# Designing a nanobody against an mRNA interferase

The starting design is a nanobody that rests against an mRNA interferase from Deinococci using all three CDR loops and some framework.

Target: MKQPASESATLERGQIVLVDFGERGQAEVSFKRPAVVVTNNFANYYAPLVTVIPITSQGLDNIYPMQLLLPYTQTGLPKDSKAQVELIGHIRKDRIVRPVGRLSAELLGELDRRIREHLAL

Starting nanobody: QVQLQESGGGLVQAGGSLRLSCAASGSIFSGSFMGWYRQAPGKQRELLASITRNGLPDYADSVKDRFTISRDNAKNTVYLQINSLKPEDTAVYYCNSDVLLSNDLYETYWGQGTQVTVSS

Predicted starting complex, target first:
Amino acid sequence: MKQPASESATLERGQIVLVDFGERGQAEVSFKRPAVVVTNNFANYYAPLVTVIPITSQGLDNIYPMQLLLPYTQTGLPKDSKAQVELIGHIRKDRIVRPVGRLSAELLGELDRRIREHLAL
Amino acid sequence: QVQLQESGGGLVQAGGSLRLSCAASGSIFSGSFMGWYRQAPGKQRELLASITRNGLPDYADSVKDRFTISRDNAKNTVYLQINSLKPEDTAVYYCNSDVLLSNDLYETYWGQGTQVTVSS
């Protein structure tokens, strides 16, 4: 099995990345969606999988307690969005297209609280 | 409809500098993430730098000391300043954009590329 030689910039916890859903890459339109990286930086460097929390610009009139509002002025995203902690999951690192933003330390701290509450930690 | 056009490549001596430009047309520029990639012969395309609509840059570790991305919203243009060039920087440099479609879906557009050749 041949491994691609390409790698993105080093991933860091709190970065917002575009994720490529490769199964859809055979369609005429390649679909990419943003997510925030929440895996520790040691794992981000060494592991083939990272843990992310998906981001959506939909449903902002209904932000649940485990979700976090992400103002576009504080993230670099084109619209106000929310992080959906309830959808926390893993992706392969090679599905990450590139970084497109980053949470401030304050926003990342707020996200951490929601993760702890949602997971009962 | 999105169109991207790179310019500013060429032949340069090692240690030299170039400023690459990427002009975007249509409505792409205001709602998009812009970035620069390069691809050397026989190698995978690599991400060098990206910039958000607010001008927040991010760089690959391999180039962060030498490359600077910027955007000029009045001219719908993104720049890549590439300094202290080495022969291993020889590649085709591509501008790209990820544009938000409806919902949370992004679509990628590529320019045709501009050749940078660094002589020793």

Numbering runs sequentially along each chain. CDR1 and CDR2 cover target residues 76–78 and 98–100, while CDR3 reaches across to 31–34 and 56–58. All structures are computed, and each edit's effect is inferred from how a model rates the predicted interface, not from measurement. Edited residues always belong to the nanobody.

## Trial 1

Problem: Phe33 lies against the target's Leu77, Pro78 and Val100, Asn54 grazes its Tyr72, and Asp98 pairs with its Arg98. What follows from tyrosine, leucine and histidine in their respective places?

Solution: The variant ranks far below the start. The model cannot place it reliably, leaving the responsible edit unclear.

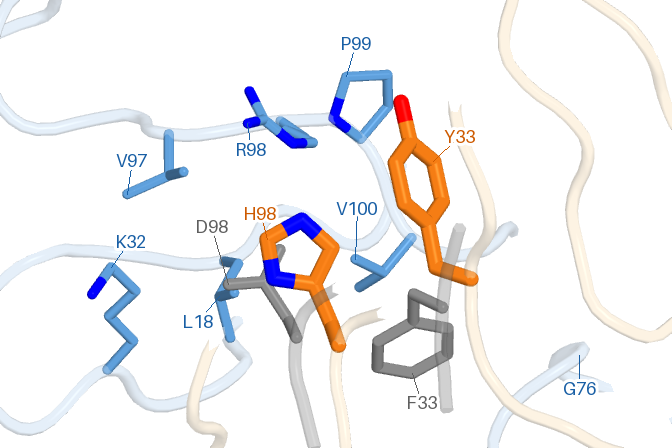
Tyrosine in place of Phe33 and histidine in place of Asp98 (old gray, new orange), near target Arg98 and Val100 (blue). Dashes in these pictures mark polar contacts in a single prediction; the discussion ignores those that don't recur across predictions.

## Trial 2

Problem: Ser50 hydrogen-bonds to the target's Pro99 backbone, while Asp98 and Asp104 form salt bridges with its Arg98 and Arg33. How do asparagine, glutamine and proline fare in their respective places?

Solution: The modelled interaction gets much weaker, with no dependable pose. Removing both acids may contribute, as may proline's constraint on CDR3.

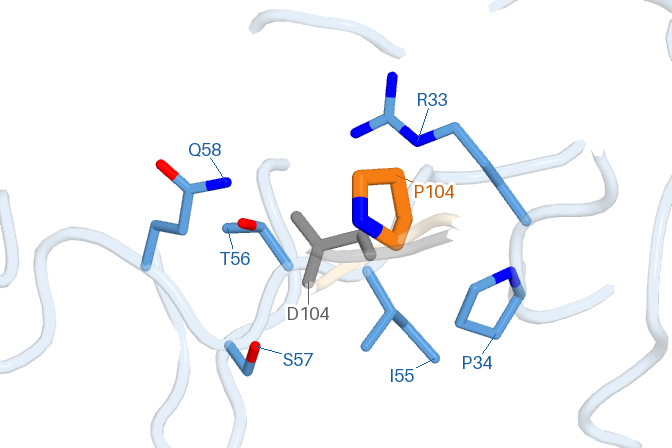
Proline in place of Asp104, overlaid on the earlier pose, near target Arg33 and Thr56.

## Trial 3

Problem: Tyr106 nestles among the target's Leu18, Lys32, Pro34 and Pro78. What does isoleucine in its place do?

Solution: This edit alone is predicted to destabilize the complex greatly, and placement becomes uncertain. A shorter, branched side chain probably cannot span the surface the ring covers.

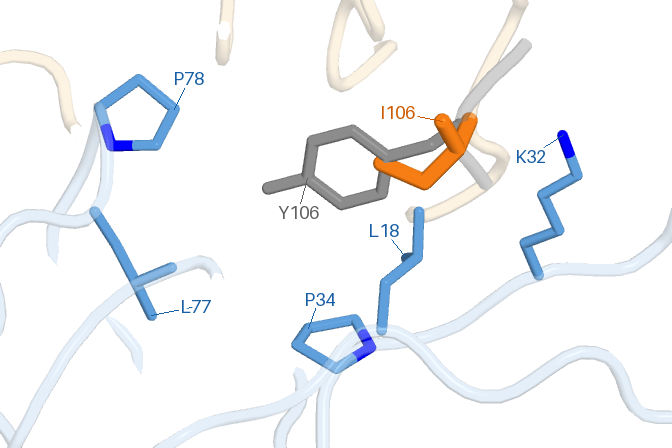
Isoleucine in place of Tyr106, near target Leu18, Pro34 and Pro78.

## Trial 4

Problem: Asn103 hydrogen-bonds to the target's Gln58, Asp104 engages its Arg33, Thr56 and Ser57, and Leu105 touches its Phe31. What happens with phenylalanine, alanine and phenylalanine in their respective places?

Solution: The design scores far below the start and finds no convincing pose. Stripping polar groups from this loop plausibly costs its hydrogen-bond network.

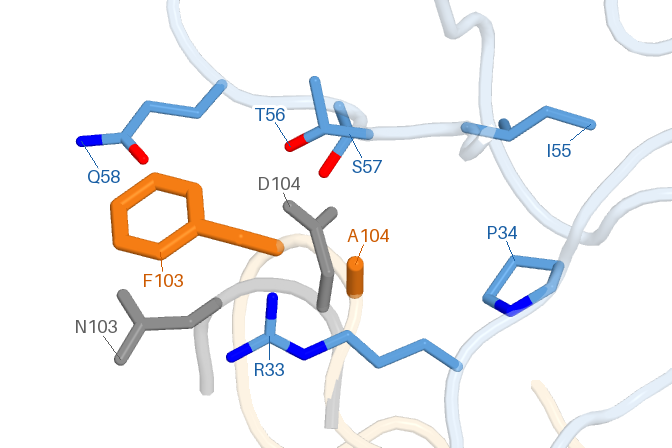
Phenylalanine in place of Asn103 and alanine in place of Asp104, near target Arg33 and Gln58.

## Trial 5

Problem: Asp58 rests on the target's Pro99, and Ser102 has no consistent partner. What comes of phenylalanine in place of Asp58 and proline in place of Ser102?

Solution: The variant ranks much higher and becomes the running best. Phe58 covers target Pro99 and Gly101, while Pro102 brushes target Gln58. The ring probably suits that nonpolar patch better than a charge, and proline may steady CDR3; their shares are unknown.

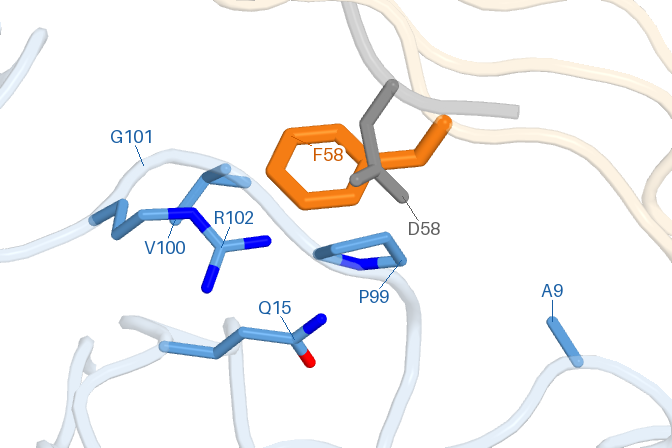
Phenylalanine in place of Asp58, near target Pro99 and Gly101.

## Trial 6

Problem: Ser97 makes no lasting target contact. How does glutamine in its place compare?

Solution: The ranking is essentially unchanged, so serine stays. Gln97 only skims target Arg98, apparently adding little.

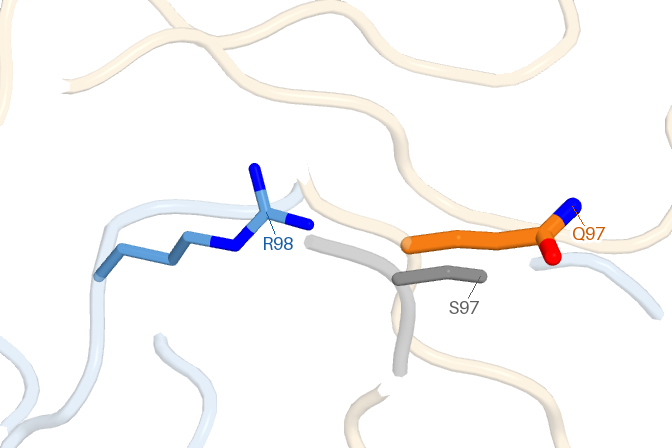
Glutamine in place of Ser97, near target Arg98.

## Trial 7

Problem: Phe33 covers the target's Leu77, Pro78 and Val100; Ile51 has no regular target partner. What about valine in place of Phe33 and glutamate in place of Ile51?

Solution: Together they are predicted to destabilize the complex severely. Val33 touches target Arg98 and Val100 but misses Leu77 and Pro78. Lost reach is a likely cause, though Glu51 could also disturb the nanobody's fold.

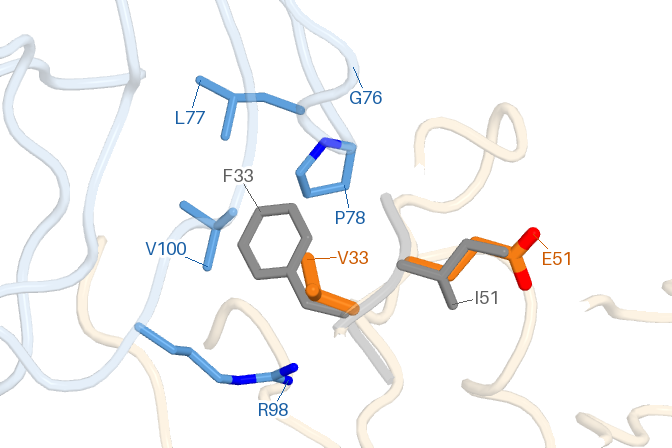
Valine in place of Phe33 and glutamate in place of Ile51, with target Leu77, Pro78 and Val100.

## Trial 8

Problem: Phe29 lacks a steady target contact, Leu105 leans on target Phe31 and Arg33, and Thr108 hydrogen-bonds to target Lys32. What do serine, asparagine and serine do in their respective places?

Solution: The modelled interaction gets stronger, and all three edits carry forward. Asn105 still touches Phe31 and hydrogen-bonds to the target backbone at Ser30 and Lys32, while Ser108 preserves threonine's bond. The amide's new bonds may explain the gain, but that edit is not isolated.

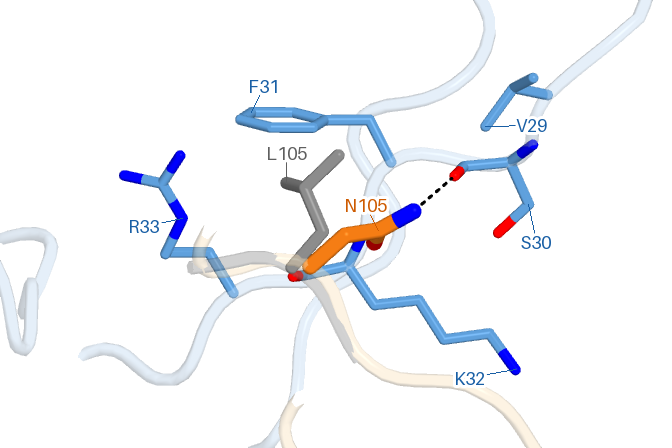
Asparagine in place of Leu105, near target Ser30, Phe31 and Lys32.

## Trial 9

Problem: Asn54 hydrogen-bonds to the target's backbone at Tyr72 and Thr73, Leu56 grazes its Arg102, and Asp98 forms salt bridges with its Lys32 and Arg98. What if leucine, glutamine and asparagine take their respective places?

Solution: The variant scores about level with the running best and is not kept. Leu54 meets target Gly76, Gln56 still grazes Arg102, and Asn98 hydrogen-bonds to target Gln3 and Arg98. These contacts, plus new framework contacts with the target's N-terminus, may offset the lost salt bridges.

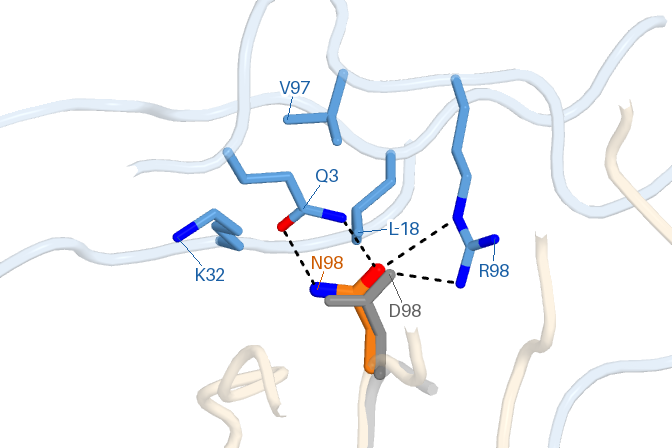
Asparagine in place of Asp98, near target Gln3, Lys32 and Arg98.

## Trial 10

Problem: Gly35 skims the target's Arg98, Phe58 spans its Pro99 to Gly101, and Ser108 bonds to its Lys32. How do asparagine, histidine and tyrosine fare in their respective places?

Solution: The design ranks far lower. Asn35 presses on Arg98, His58 retains only Pro99, and Tyr108 lies against target Lys32 and Val97. The nanobody's Met34 and Ser50 lose their hydrogen bonds to Arg98, suggesting crowding there.

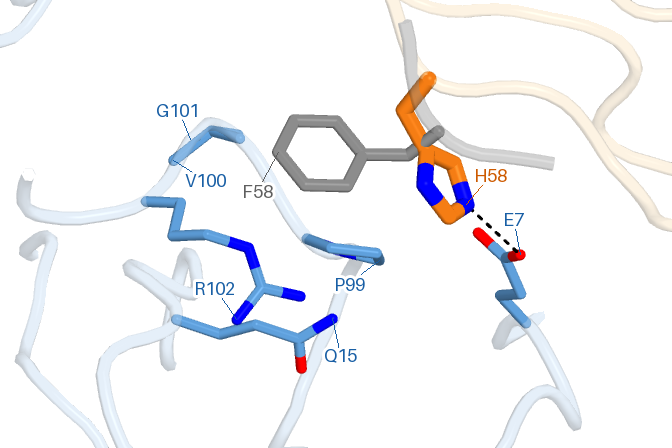
Histidine in place of Phe58, near target Pro99, Val100 and Gly101.

## Trial 11

Problem: Thr52 sits against the target's Gly76. What does asparagine in its place do?

Solution: It is predicted to stabilize the complex and joins the running best. Asn52 keeps that contact and hydrogen-bonds to the target backbone at Thr75 and Val100. Its amide probably reaches far enough to link both segments.

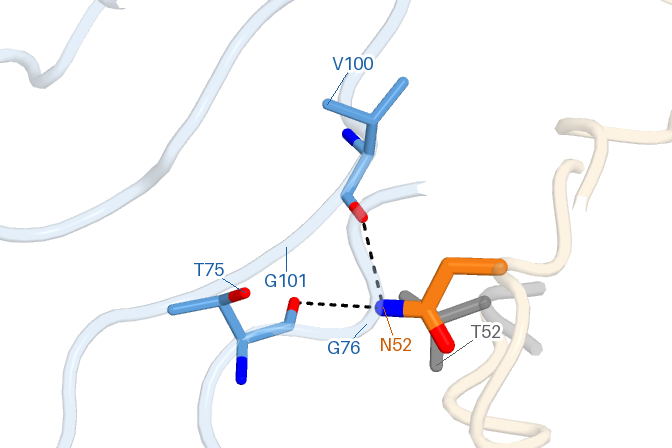
Asparagine in place of Thr52, near target Thr75, Gly76 and Val100.

## Trial 12

Problem: Asp98 touches the target's Leu18 and pairs with its Lys32 and Arg98. What happens with glutamine in its place?

Solution: The modelled interaction gets far weaker, and no reliable pose emerges. Since neutral asparagine is tolerated in trial 9, albeit alongside other edits, glutamine's extra length may matter more than the missing charge.

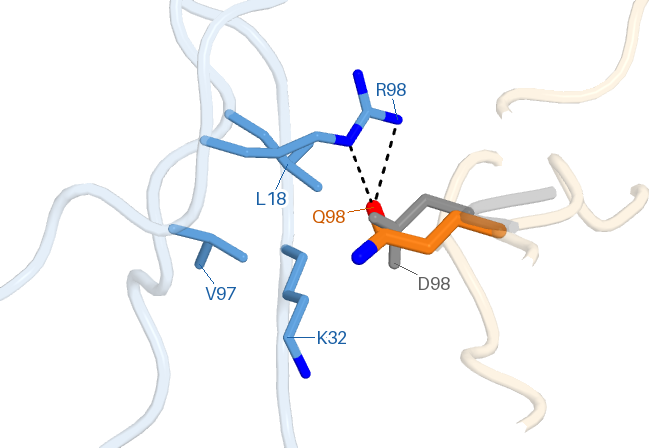
Glutamine in place of Asp98, near target Leu18, Lys32 and Arg98.

## Trial 13

Problem: Asn54 bonds to the target's backbone at Tyr72 and Thr73, Tyr59 brushes its Ala9, and Leu100 rests on its Pro78 and Lys79. What follows from histidine, tryptophan and glutamine in their respective places?

Solution: The variant scores below the running best. The nanobody shifts, with His54 meeting Tyr72 and Pro78, Trp59 finding no steady partner and Gln100 keeping only Lys79. Hydrogen bonds lost at target Arg98 and Pro99 may outweigh the new contacts.

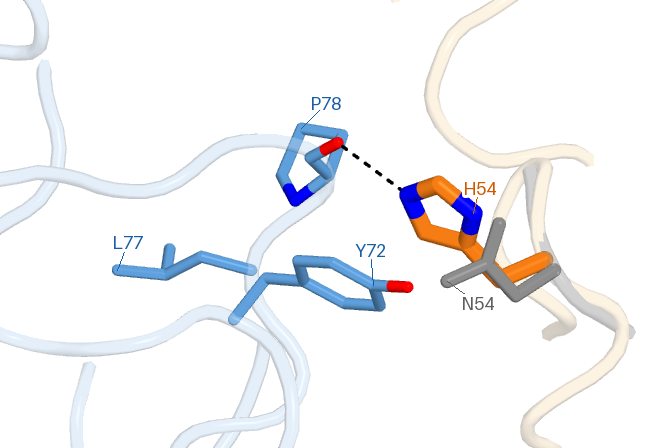
Histidine in place of Asn54, with the old binder overlaid on the new pose, near target Tyr72 and Pro78.

## Trial 14

Problem: Phe33 contacts the target's Leu77, Pro78 and Val100, and Asn54 bonds to its backbone. What about tyrosine in place of Phe33 and glycine in place of Asn54?

Solution: This pair ranks lower. Tyr33 trades target Leu77 for Arg98, and Gly54 loses the asparagine's contacts. Either the added hydroxyl or the missing amide could be responsible.

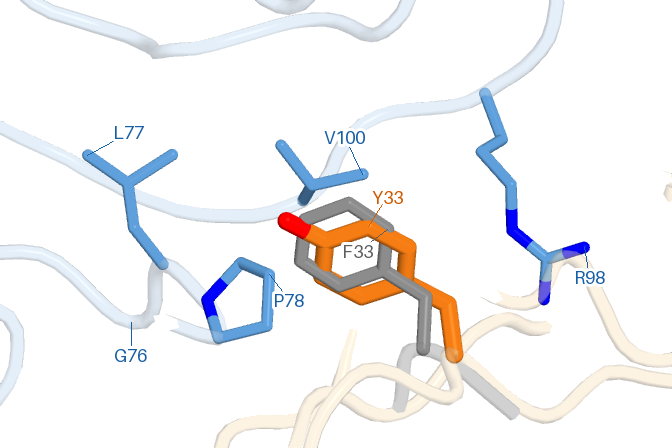
Tyrosine in place of Phe33, near target Leu77, Pro78 and Arg98.

## Trial 15

Problem: Phe58 covers the target's Pro99 to Gly101, Pro102's backbone bonds to its Gln58, and Asn103 grazes its Phe31 and Gln58. How do methionine, histidine and glutamine compare in their respective places?

Solution: The modelled interaction gets weaker. Met58 keeps the same partners and Gln103 still brushes Gln58, but His102 disengages and the nanobody's Asp104 loses its salt bridge. That suggests an unsettled CDR3, though losing the phenyl ring may also count.

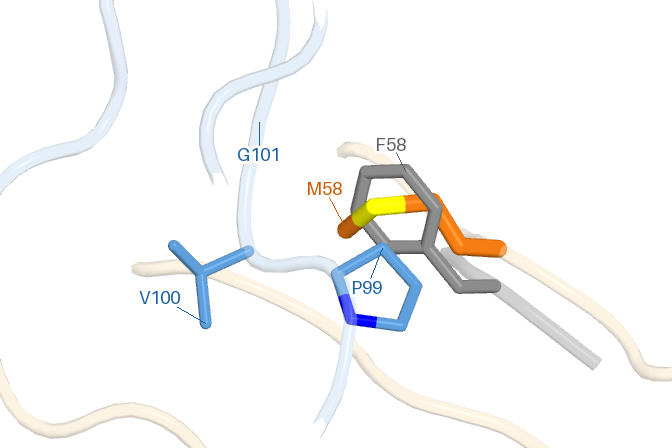
Methionine in place of Phe58, near target Pro99, Val100 and Gly101.

## Trial 16

Problem: Phe33 occupies the target's nonpolar patch at Leu77, Gly35 skims its Arg98, and Asp98 pairs with that arginine. What do glutamate, glutamate and glycine do in their respective places?

Solution: The design scores far below the running best and cannot be placed with confidence. Charge on a nonpolar patch, crowding and lost salt bridges could each contribute.

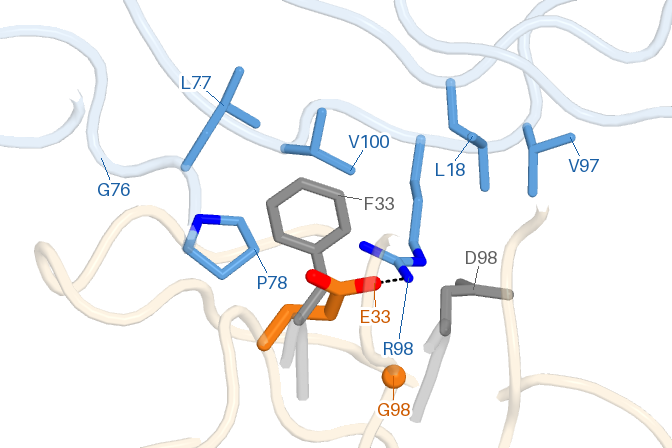
Glutamate in place of Phe33 and glycine in place of Asp98, near target Leu77 and Arg98.

## The overall best and its interface

The trial 11 design is the best, ranking far above the start with a confidently predicted interface. It carries Ser29, Asn52, Phe58, Pro102, Asn105 and Ser108.

Final nanobody: QVQLQESGGGLVQAGGSLRLSCAASGSISSGSFMGWYRQAPGKQRELLASINRNGLPFYADSVKDRFTISRDNAKNTVYLQINSLKPEDTAVYYCNSDVLLPNDNYESYWGQGTQVTVSS

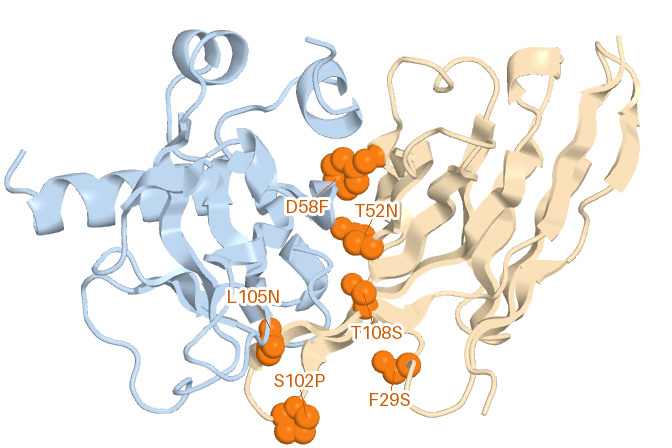
The final complex, with the target pale blue, the nanobody pale orange and side chains changed from the start as orange spheres.

The predictions favor aromatic rings on the target's nonpolar patches: Tyr106 against target Leu18, Pro34 and Pro78, Phe33 against target Leu77 and Val100, and Phe58 along target Pro99 to Gly101. Of these, only Tyr106 is tested alone.

They also favor short polar side chains. Asp98 meets target Lys32 and Arg98, Asp104 meets target Arg33, Thr56 and Ser57, and nanobody asparagines at 52, 54 and 105 bond to exposed target backbone. Among the asparagines, Asn52 has the clearest support, while Asn54 appears replaceable by leucine.

The predictions argue most directly against isoleucine at nanobody position 106 and glutamine at 98. Combined edits also suggest avoiding bulk at Gly35 and leaving Pro102 and Asp104 intact.